# Design review of a minibinder for ribonuclease P protein

The target is the ribonuclease P protein component from Actinomycetes.

Target sequence: MLPAGARLTSSESFRRCVREGRRAGSRTLVLHLCEPGHPDGDERPAQVGFVVGRAVGGAVVRNRARRRLRHLVRERLAELPAGSTLVVRALATAGEASYDELRADLARCLERVVPPATRPASRAGEPVTS

Starting binder: SAEEEAERLKRRLRDFLRERAGNFDELDEDPAYFQVDEFIESGEYDGEFTEEEVDAFGDEAIEELKAQ

Predicted complex (target, then binder):
């Protein structure tokens, strides 16, 4: 389960992100990432929304895919730029994919939409100065 | 009763979707499924329903809204 502050709730933000965000696709997932629209000091955690629609399967299959994707994204929240919006869309193949396949696809898509400069500080020994 | 509770939740979910997702795109269900996810995460259905049951109610609500 994502922290409450990391849940995308706004339909307007959702639609803008899908329309205008950076896009990366894979066999099981499509990601959209959009930068914060606010440059000021209202720093918010990144917000993530999920789309697991009828193409994935019935309610049982969709619920499982949603929980697995939510867990996978929770592990990588620190990789997202502050204030950004991420939309994770499951493709039809996501319903039958293994957990490892979803994990690999998510990681690949994140590398394509998120600049390396936003990697978690807990990994680096040195603060970002430039 | 359980049946009354289910009907009440379906109505709430349909209203929730109409307010948040149903004001626009009849060609694309993704905004509706996004809002079903948000409804589930909000926990407003505590008690007698599982996430899977709420998801199934979401399918019904989406079909009903599309038929409007």
């Amino acid at each position: 389960m994502l922290p409450a502050g990391a849940r995308l709730t706004s339909s307007e933000s959702f639609r803008r992100c899908v329309r205008e965000g950076r896009r990366a696709g894979s066999r099981t997932l499509v990601l959209h990432l959009c930068e914060p629209g606010h440059p000021d000091g209202d720093e918010r955690p990144a917000q993530v929304g999920f789309v697991v629609g009828r193409a994935v399967g019935g309610a049982v299959v969709r619920n499982r895919a949603r929980r697995r994707l939510r867990h996978l994204v929770r592990e990588r929240l620190a990789e997202l730029p502050a204030g950004s919006t991420l939309v994770v869309r499951a493709l039809a193949t996501a319903g039958e994919a293994s957990y490892d396949e979803l994990r690999a696809d998510l990681a690949r898509c994140l590398e394509r939409v998120v600049p390396p400069a936003t990697r978690p500080a807990s990994r680096a020994g040195e603060p970002v100065t430039s | 009763s359980a049946e009354e509770e289910a009907e009440r939740l379906k109505r709430r979910l349909r209203d929730f979707l109409r307010e948040r997702a149903g004001n626009f795109d009849e060609l694309d269900e993704d905004p509706a499924y996004f809002q079903v996810d948000e409804f589930i995460e909000s926990g407003e259905y505590d008690g007698e329903f599982t996430e899977e049951e709420v998801d199934a109610f979401g399918d019904e609500a989406i079909e009903e809204l599309k038929a409007q």

All structures and binding outcomes here come from prediction, and none is measured.

Trial 1. Next to the running best, here the starting binder, the Y33->R, E38->M, D55->G variant is predicted to bind far worse. In the starting binder, Y33 of helix 2 rests against target V52, G53 and R54, E38 pairs with target R7, and D55 of helix 3 pairs with R62 and R66. The variant has no reliable bound structure. It gains positive charge opposite an arginine-rich surface and puts a flexible glycine in a helix, and either could contribute.

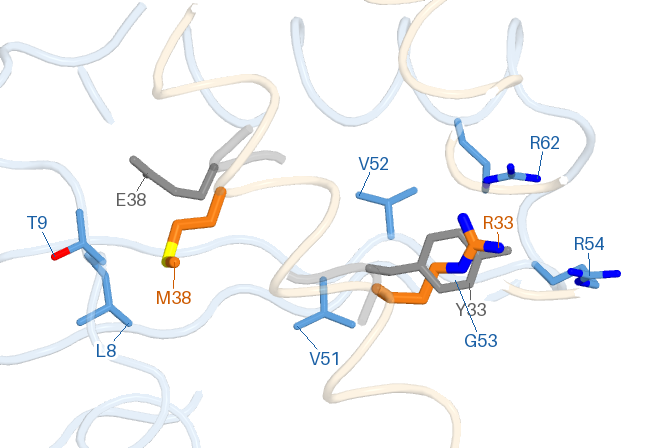
Y33->R and E38->M, with old side chains in gray, new ones in orange, and target residues including T9, G53 and R54 in blue. Dashes in these pictures mark polar contacts in a single prediction; only those that persist from model to model count as bonds in the text.

Trial 2. Computationally, the binder carrying F34->D, Q35->F and E38->A compares very unfavorably with the running best. Binder F34 ordinarily lies against target L8, T9, F14 and G49, while Q35 hydrogen-bonds to target S11. No dependable complex emerges for the variant. Aspartate would bring a charge into a largely nonpolar patch, and the other replacements give up the side-chain links to S11 and R7. Their separate costs are unknown.

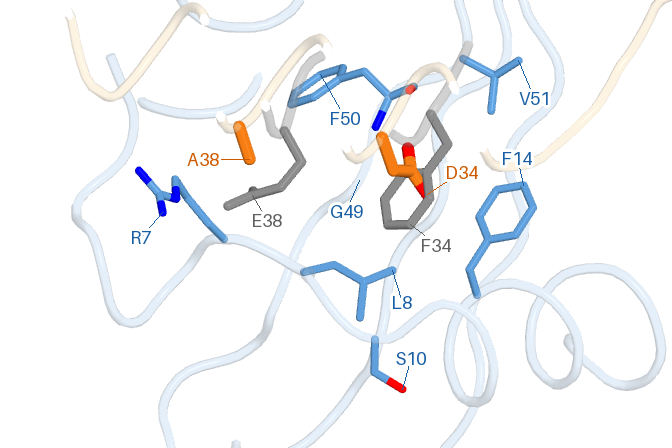
F34->D and E38->A, laid onto the earlier design's pose, with target R7, L8, F14 and G49.

Trial 3. With P31->Y, Y33->D and E38->A, binding drops steeply, per model. Binder P31 touches target F14 and Y33 covers the target's V52 to R54 stretch, but the variant's placement is uncertain. Tyrosine may be too bulky at 31, aspartate offers little nonpolar surface at 33, and alanine at 38 cannot pair with target R7.

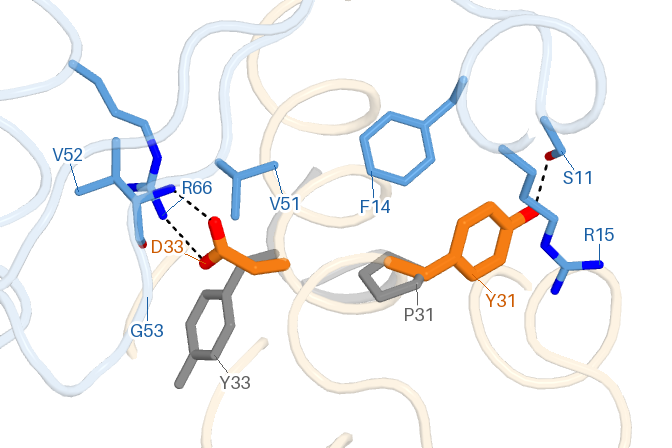
Y33->D and P31->Y with target F14, R15, V52 and G53.

Trial 4. In silico, E29->D, F34->L and E41->D should greatly lower affinity for the target. Binder E29 forms a salt bridge with target R54, E41 forms one with R70, and F34 sits beside target F14. The replacements all look conservative, keeping charge or hydrophobicity while trimming the side chain, yet the model cannot settle on a complex. Small changes in reach and shape may add up.

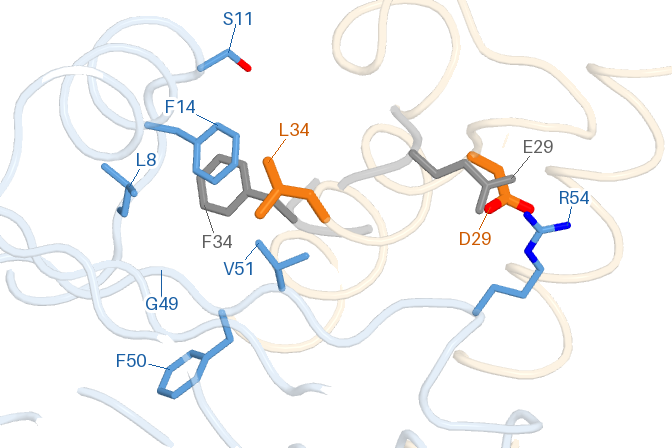
F34->L and E29->D with target L8, F14, G49 and R54.

Trial 5. Next to the running best, the Y33->D, F34->D, E52->D variant is expected to bind far more weakly. The binder's adjacent aromatic rings cover the target patch around F14 and G53, and its E52 leans on target V60 and N63 from helix 3. The variant finds no convincing position. Although the target is basic, adjacent carboxylates probably pay a high price for shedding water against this uncharged part of it.

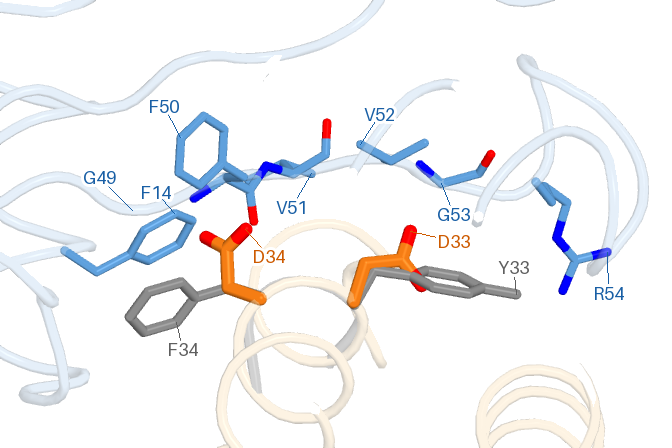
F34->D and Y33->D, laid onto the earlier design's pose, with target F14, G49, V52 and G53.

Trial 6. Computationally, the binder carrying F24->W, E51->Y and D55->A fares much worse than the running best. Binder F24, in a loop, only grazes target R15. On helix 3, E51 hydrogen-bonds to target N63, and D55 meets A59, R62 and R66. With no trustworthy structure for the variant, one possible reading is that helix 3 loses acidic groups and alanine is too small to compensate through packing.

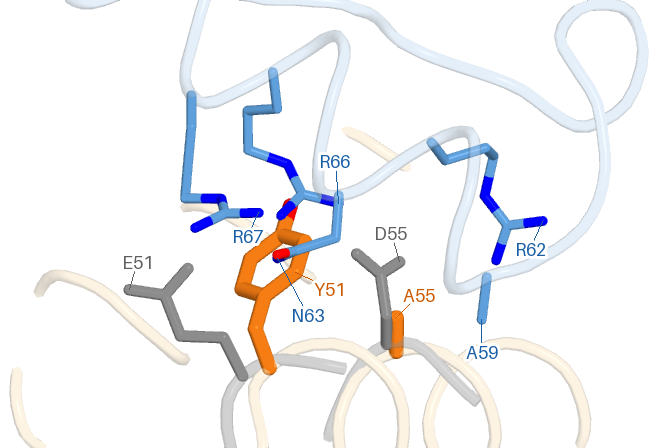
D55->A and E51->Y, laid onto the earlier design's pose, with target A59, R62, N63 and R66.

Trial 7. With F24->K, D30->S and E38->A, modelled binding falls sharply. Binder D30 sits against target V51 and forms a salt bridge with R89, an interaction serine cannot reproduce. The variant has no well-defined binding mode. Removing acids at 30 and 38 while adding a lysine near target R15 plausibly weakens the overall charge attraction. Nothing from the trials so far is carried forward.

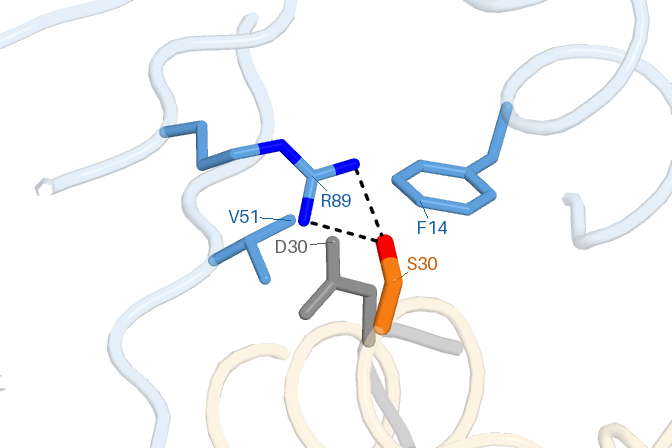
D30->S with target F14, V51 and R89.

Trial 8. In silico, I40->M, E51->D and D55->L should raise affinity for the target. Binder I40 only brushes target R66, whereas M40 packs against it. D51 touches target N63 without the hydrogen bond that E51 makes, and binder E52 now hydrogen-bonds to N63. L55 gives up the salt bridges of D55 and nestles among target A59, R62, N63 and R66. Arginine has a hydrocarbon stem beneath its charged tip, so nonpolar packing there may outweigh the lost ion pairs, although no replacement is tested alone. All three are carried forward in the new running best.

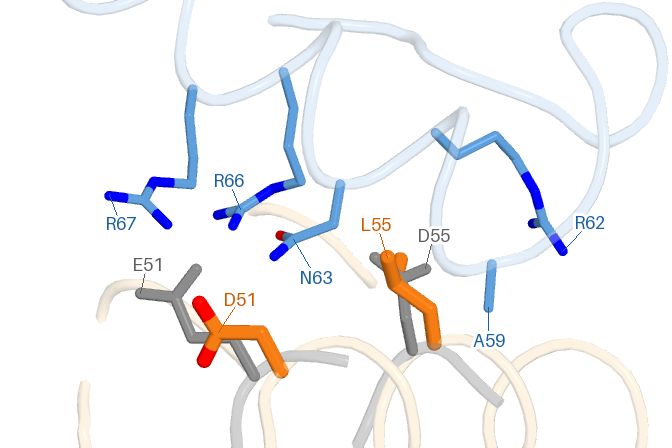
D55->L and E51->D with target A59, R62, N63, R66 and R67.

Trial 9. Next to the running best, the R20->Q, Y33->F, E41->D variant is predicted to bind far less well. Binder R20, on helix 1, hydrogen-bonds to the backbone of target T9 and uses its own backbone to bond with S11. In this background Y33 hydrogen-bonds to target R54, and E41 pairs with R66 and R70. The variant cannot be placed reliably. Shortening R20 and removing the tyrosine hydroxyl may loosen polar contacts together, but the cause is unresolved.

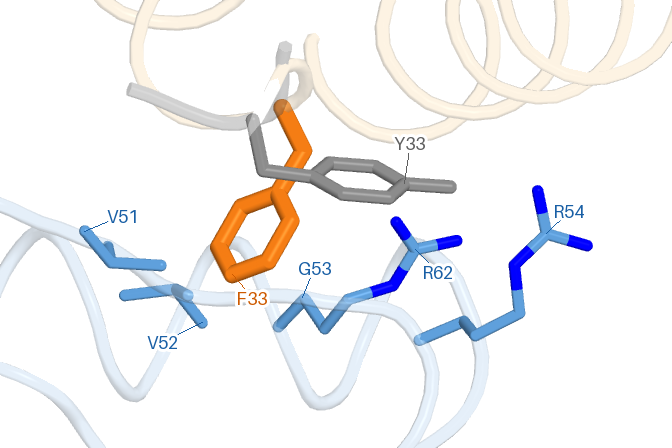
Y33->F, laid onto the earlier design's pose, with target V52, G53 and R54.

Trial 10. Computationally, the binder carrying F34->L, D37->L and E41->R falls far behind the running best. Binder D37 and E41, a helical turn apart, both form salt bridges with target R66 and R70, and F34 lies against target F14. No credible complex is predicted after the change. Removing one acid and reversing the charge of the other probably turns attraction into repulsion, which obscures any effect of leucine at 34.

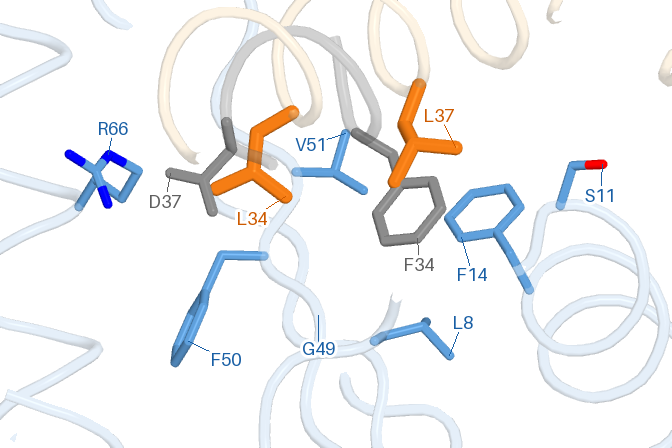
F34->L and D37->L with target L8, F14, G49 and R66.

Trial 11. With E41->I, D51->E and L55->Q, binding drops a long way, per model. Isoleucine cannot keep the salt bridges from binder E41 to target R66 and R70, and glutamine puts a polar amide where L55 packs between target A59 and R66. Position 51, beside target N63, simply returns to its starting residue. The changes at 41 and 55 seem the likelier causes, though the variant's structure is too uncertain to confirm this.

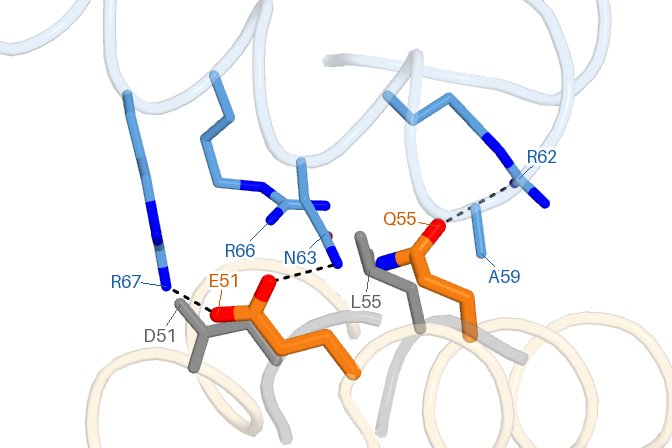
L55->Q and D51->E with target A59, R62, N63 and R66.

Trial 12. In silico, P31->L, M40->L and E41->D should leave affinity about the same. Binder L31 keeps the proline's contacts with target F14 and R15 and also reaches S11. L40 packs against target R66 as methionine does, while D41 retains the salt bridges to R66 and R70 and adds one to R7. The backbones of binder A21 and N23 lose their hydrogen bonds to target R15, so gains and losses may cancel. Aspartate at 41 appears tolerable here, making it a doubtful sole cause for trials 4 and 9. The running best is unchanged.

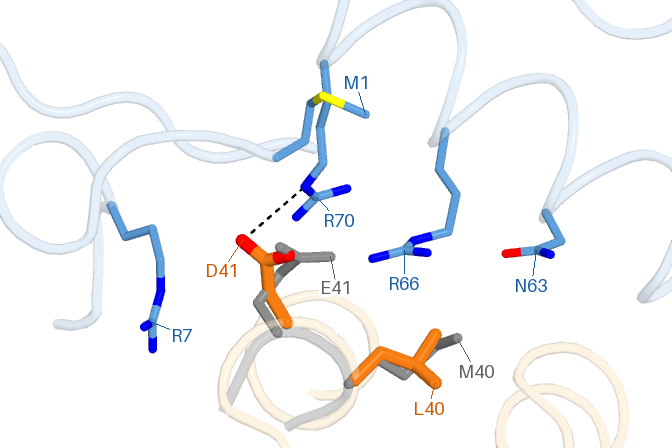
E41->D and M40->L with target R7, R66 and R70.

Trial 13. Next to the running best, the R20->N, A21->Q, D30->V variant has far weaker predicted binding. Binder R20 and A21 tie the end of helix 1 to target T9, S11 and R15, and D30 pairs with target R89. The model gives no firm arrangement for the variant. Valine might suit target V51 but would leave R89 without its partner. As in trial 7, losing D30 accompanies a large decline, again alongside other changes.

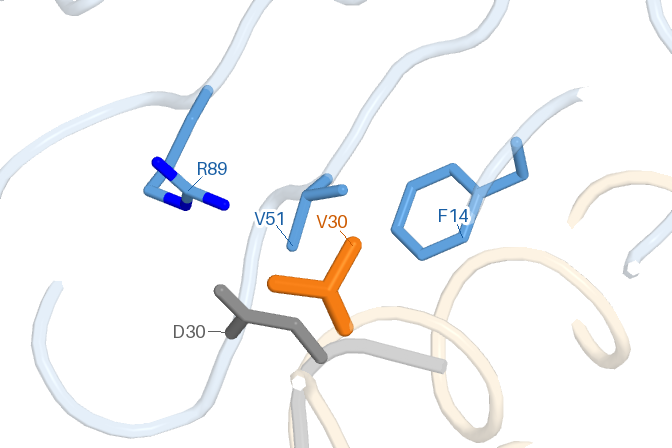
D30->V, laid onto the earlier design's pose, with target F14, V51 and R89.

Trial 14. Computationally, the binder carrying A21->H, G22->Q and E41->W compares very poorly with the running best. Binder A21 makes a backbone hydrogen bond to target R15 and G22 skims it, but neither new residue stays in touch with the target. W41 settles against target L2, A6 and R7, giving up the salt bridges to R66 and R70. Binder R20 also loses its bonds to T9 and S11, and F34 loses contact with T9. The tryptophan's new packing apparently cannot make up for these losses.

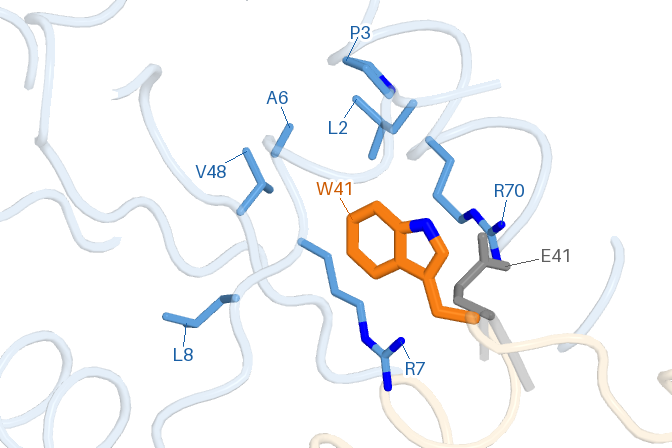
E41->W with target L2, A6, R7 and R70.

Trial 15. With P31->L, E38->R and E63->D, binding rises, per model. Binder L31 again spans target S11, F14 and R15. R38 trades the glutamate's salt bridge with target R7 for a hydrogen bond to the T9 backbone, while binder R20 loses its bond to that backbone. On helix 3, D63 keeps the salt bridge to target R54, and binder D59 now pairs with R54 too. As in trial 12, the backbone bonds to target R15 disappear. Because L31 brings no net gain in that trial, the benefit may involve 38 or 63, but it cannot be assigned. All three replacements join the running best.

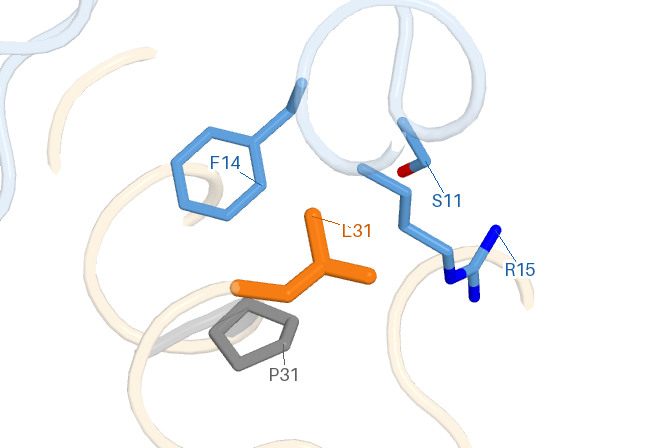
P31->L with target S11, F14 and R15.

Trial 16. In silico, Y33->L, F34->S and R38->L should make little difference to affinity. Binder L33 packs against target V51 and G53 without the tyrosine's hydrogen bond to R54. S34 keeps only F14 from the phenylalanine's patch, and L38 touches target R7 and T9 without the backbone bond. Binder D30 gains contact with target F14, but Q35 loses its bonds to T9 and S11. The contacts do not explain why so much loss is tolerated. Neither aromatic ring seems indispensable in this background, and the running best stays as it is.

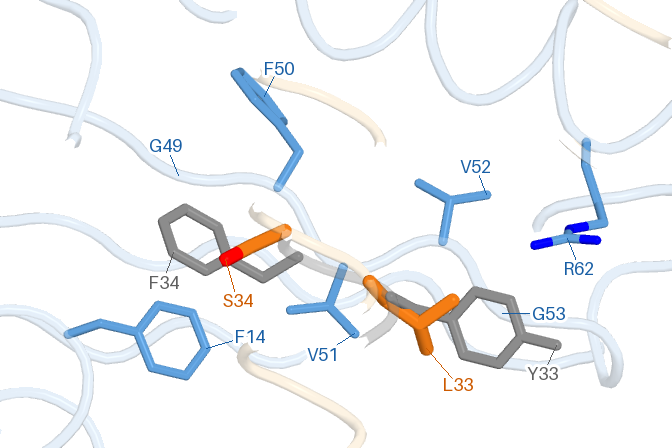
Y33->L and F34->S with target F14, G49, V51 and G53.

The best design overall is the one from trial 15, which carries P31->L, E38->R, I40->M, E51->D, D55->L and E63->D. It is predicted to bind far better than the starting binder, with a confidently modelled interface.

Final binder: SAEEEAERLKRRLRDFLRERAGNFDELDEDLAYFQVDRFMESGEYDGEFTDEEVLAFGDEAIDELKAQ

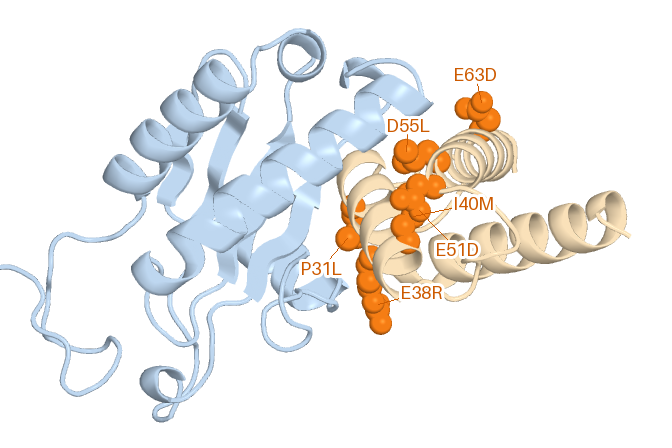
The whole final complex, with the target in pale blue, the binder in pale orange, and side chains that differ from the start as orange spheres.

The predictions favor a binder whose second and third helices combine well-placed acids with nonpolar packing. The acids belong at binder 30 for target R89, at 37 and 41 for R66 and R70, at 51 for R67, and at 59 and 63 for R54, with 59 also reaching R62. Glutamate or aspartate can serve at 41. Leucine at 55 and methionine or leucine at 40 suit the area around target R66.

Around target F14 and G53, the predictions favor uncharged side chains, with L31, Y33 and F34 in the best design, although leucine at 33 and serine at 34 are tolerated together with L38. Binder R20, Q35 and R38 supply hydrogen bonds near target T9 and S11. The changes to avoid are charges at 33 or 34, loss of the acid at 30 or 41, and glycine, alanine or glutamine at 55. Each of these appears only in combination with other replacements, so the predicted penalty of any single one remains an inference.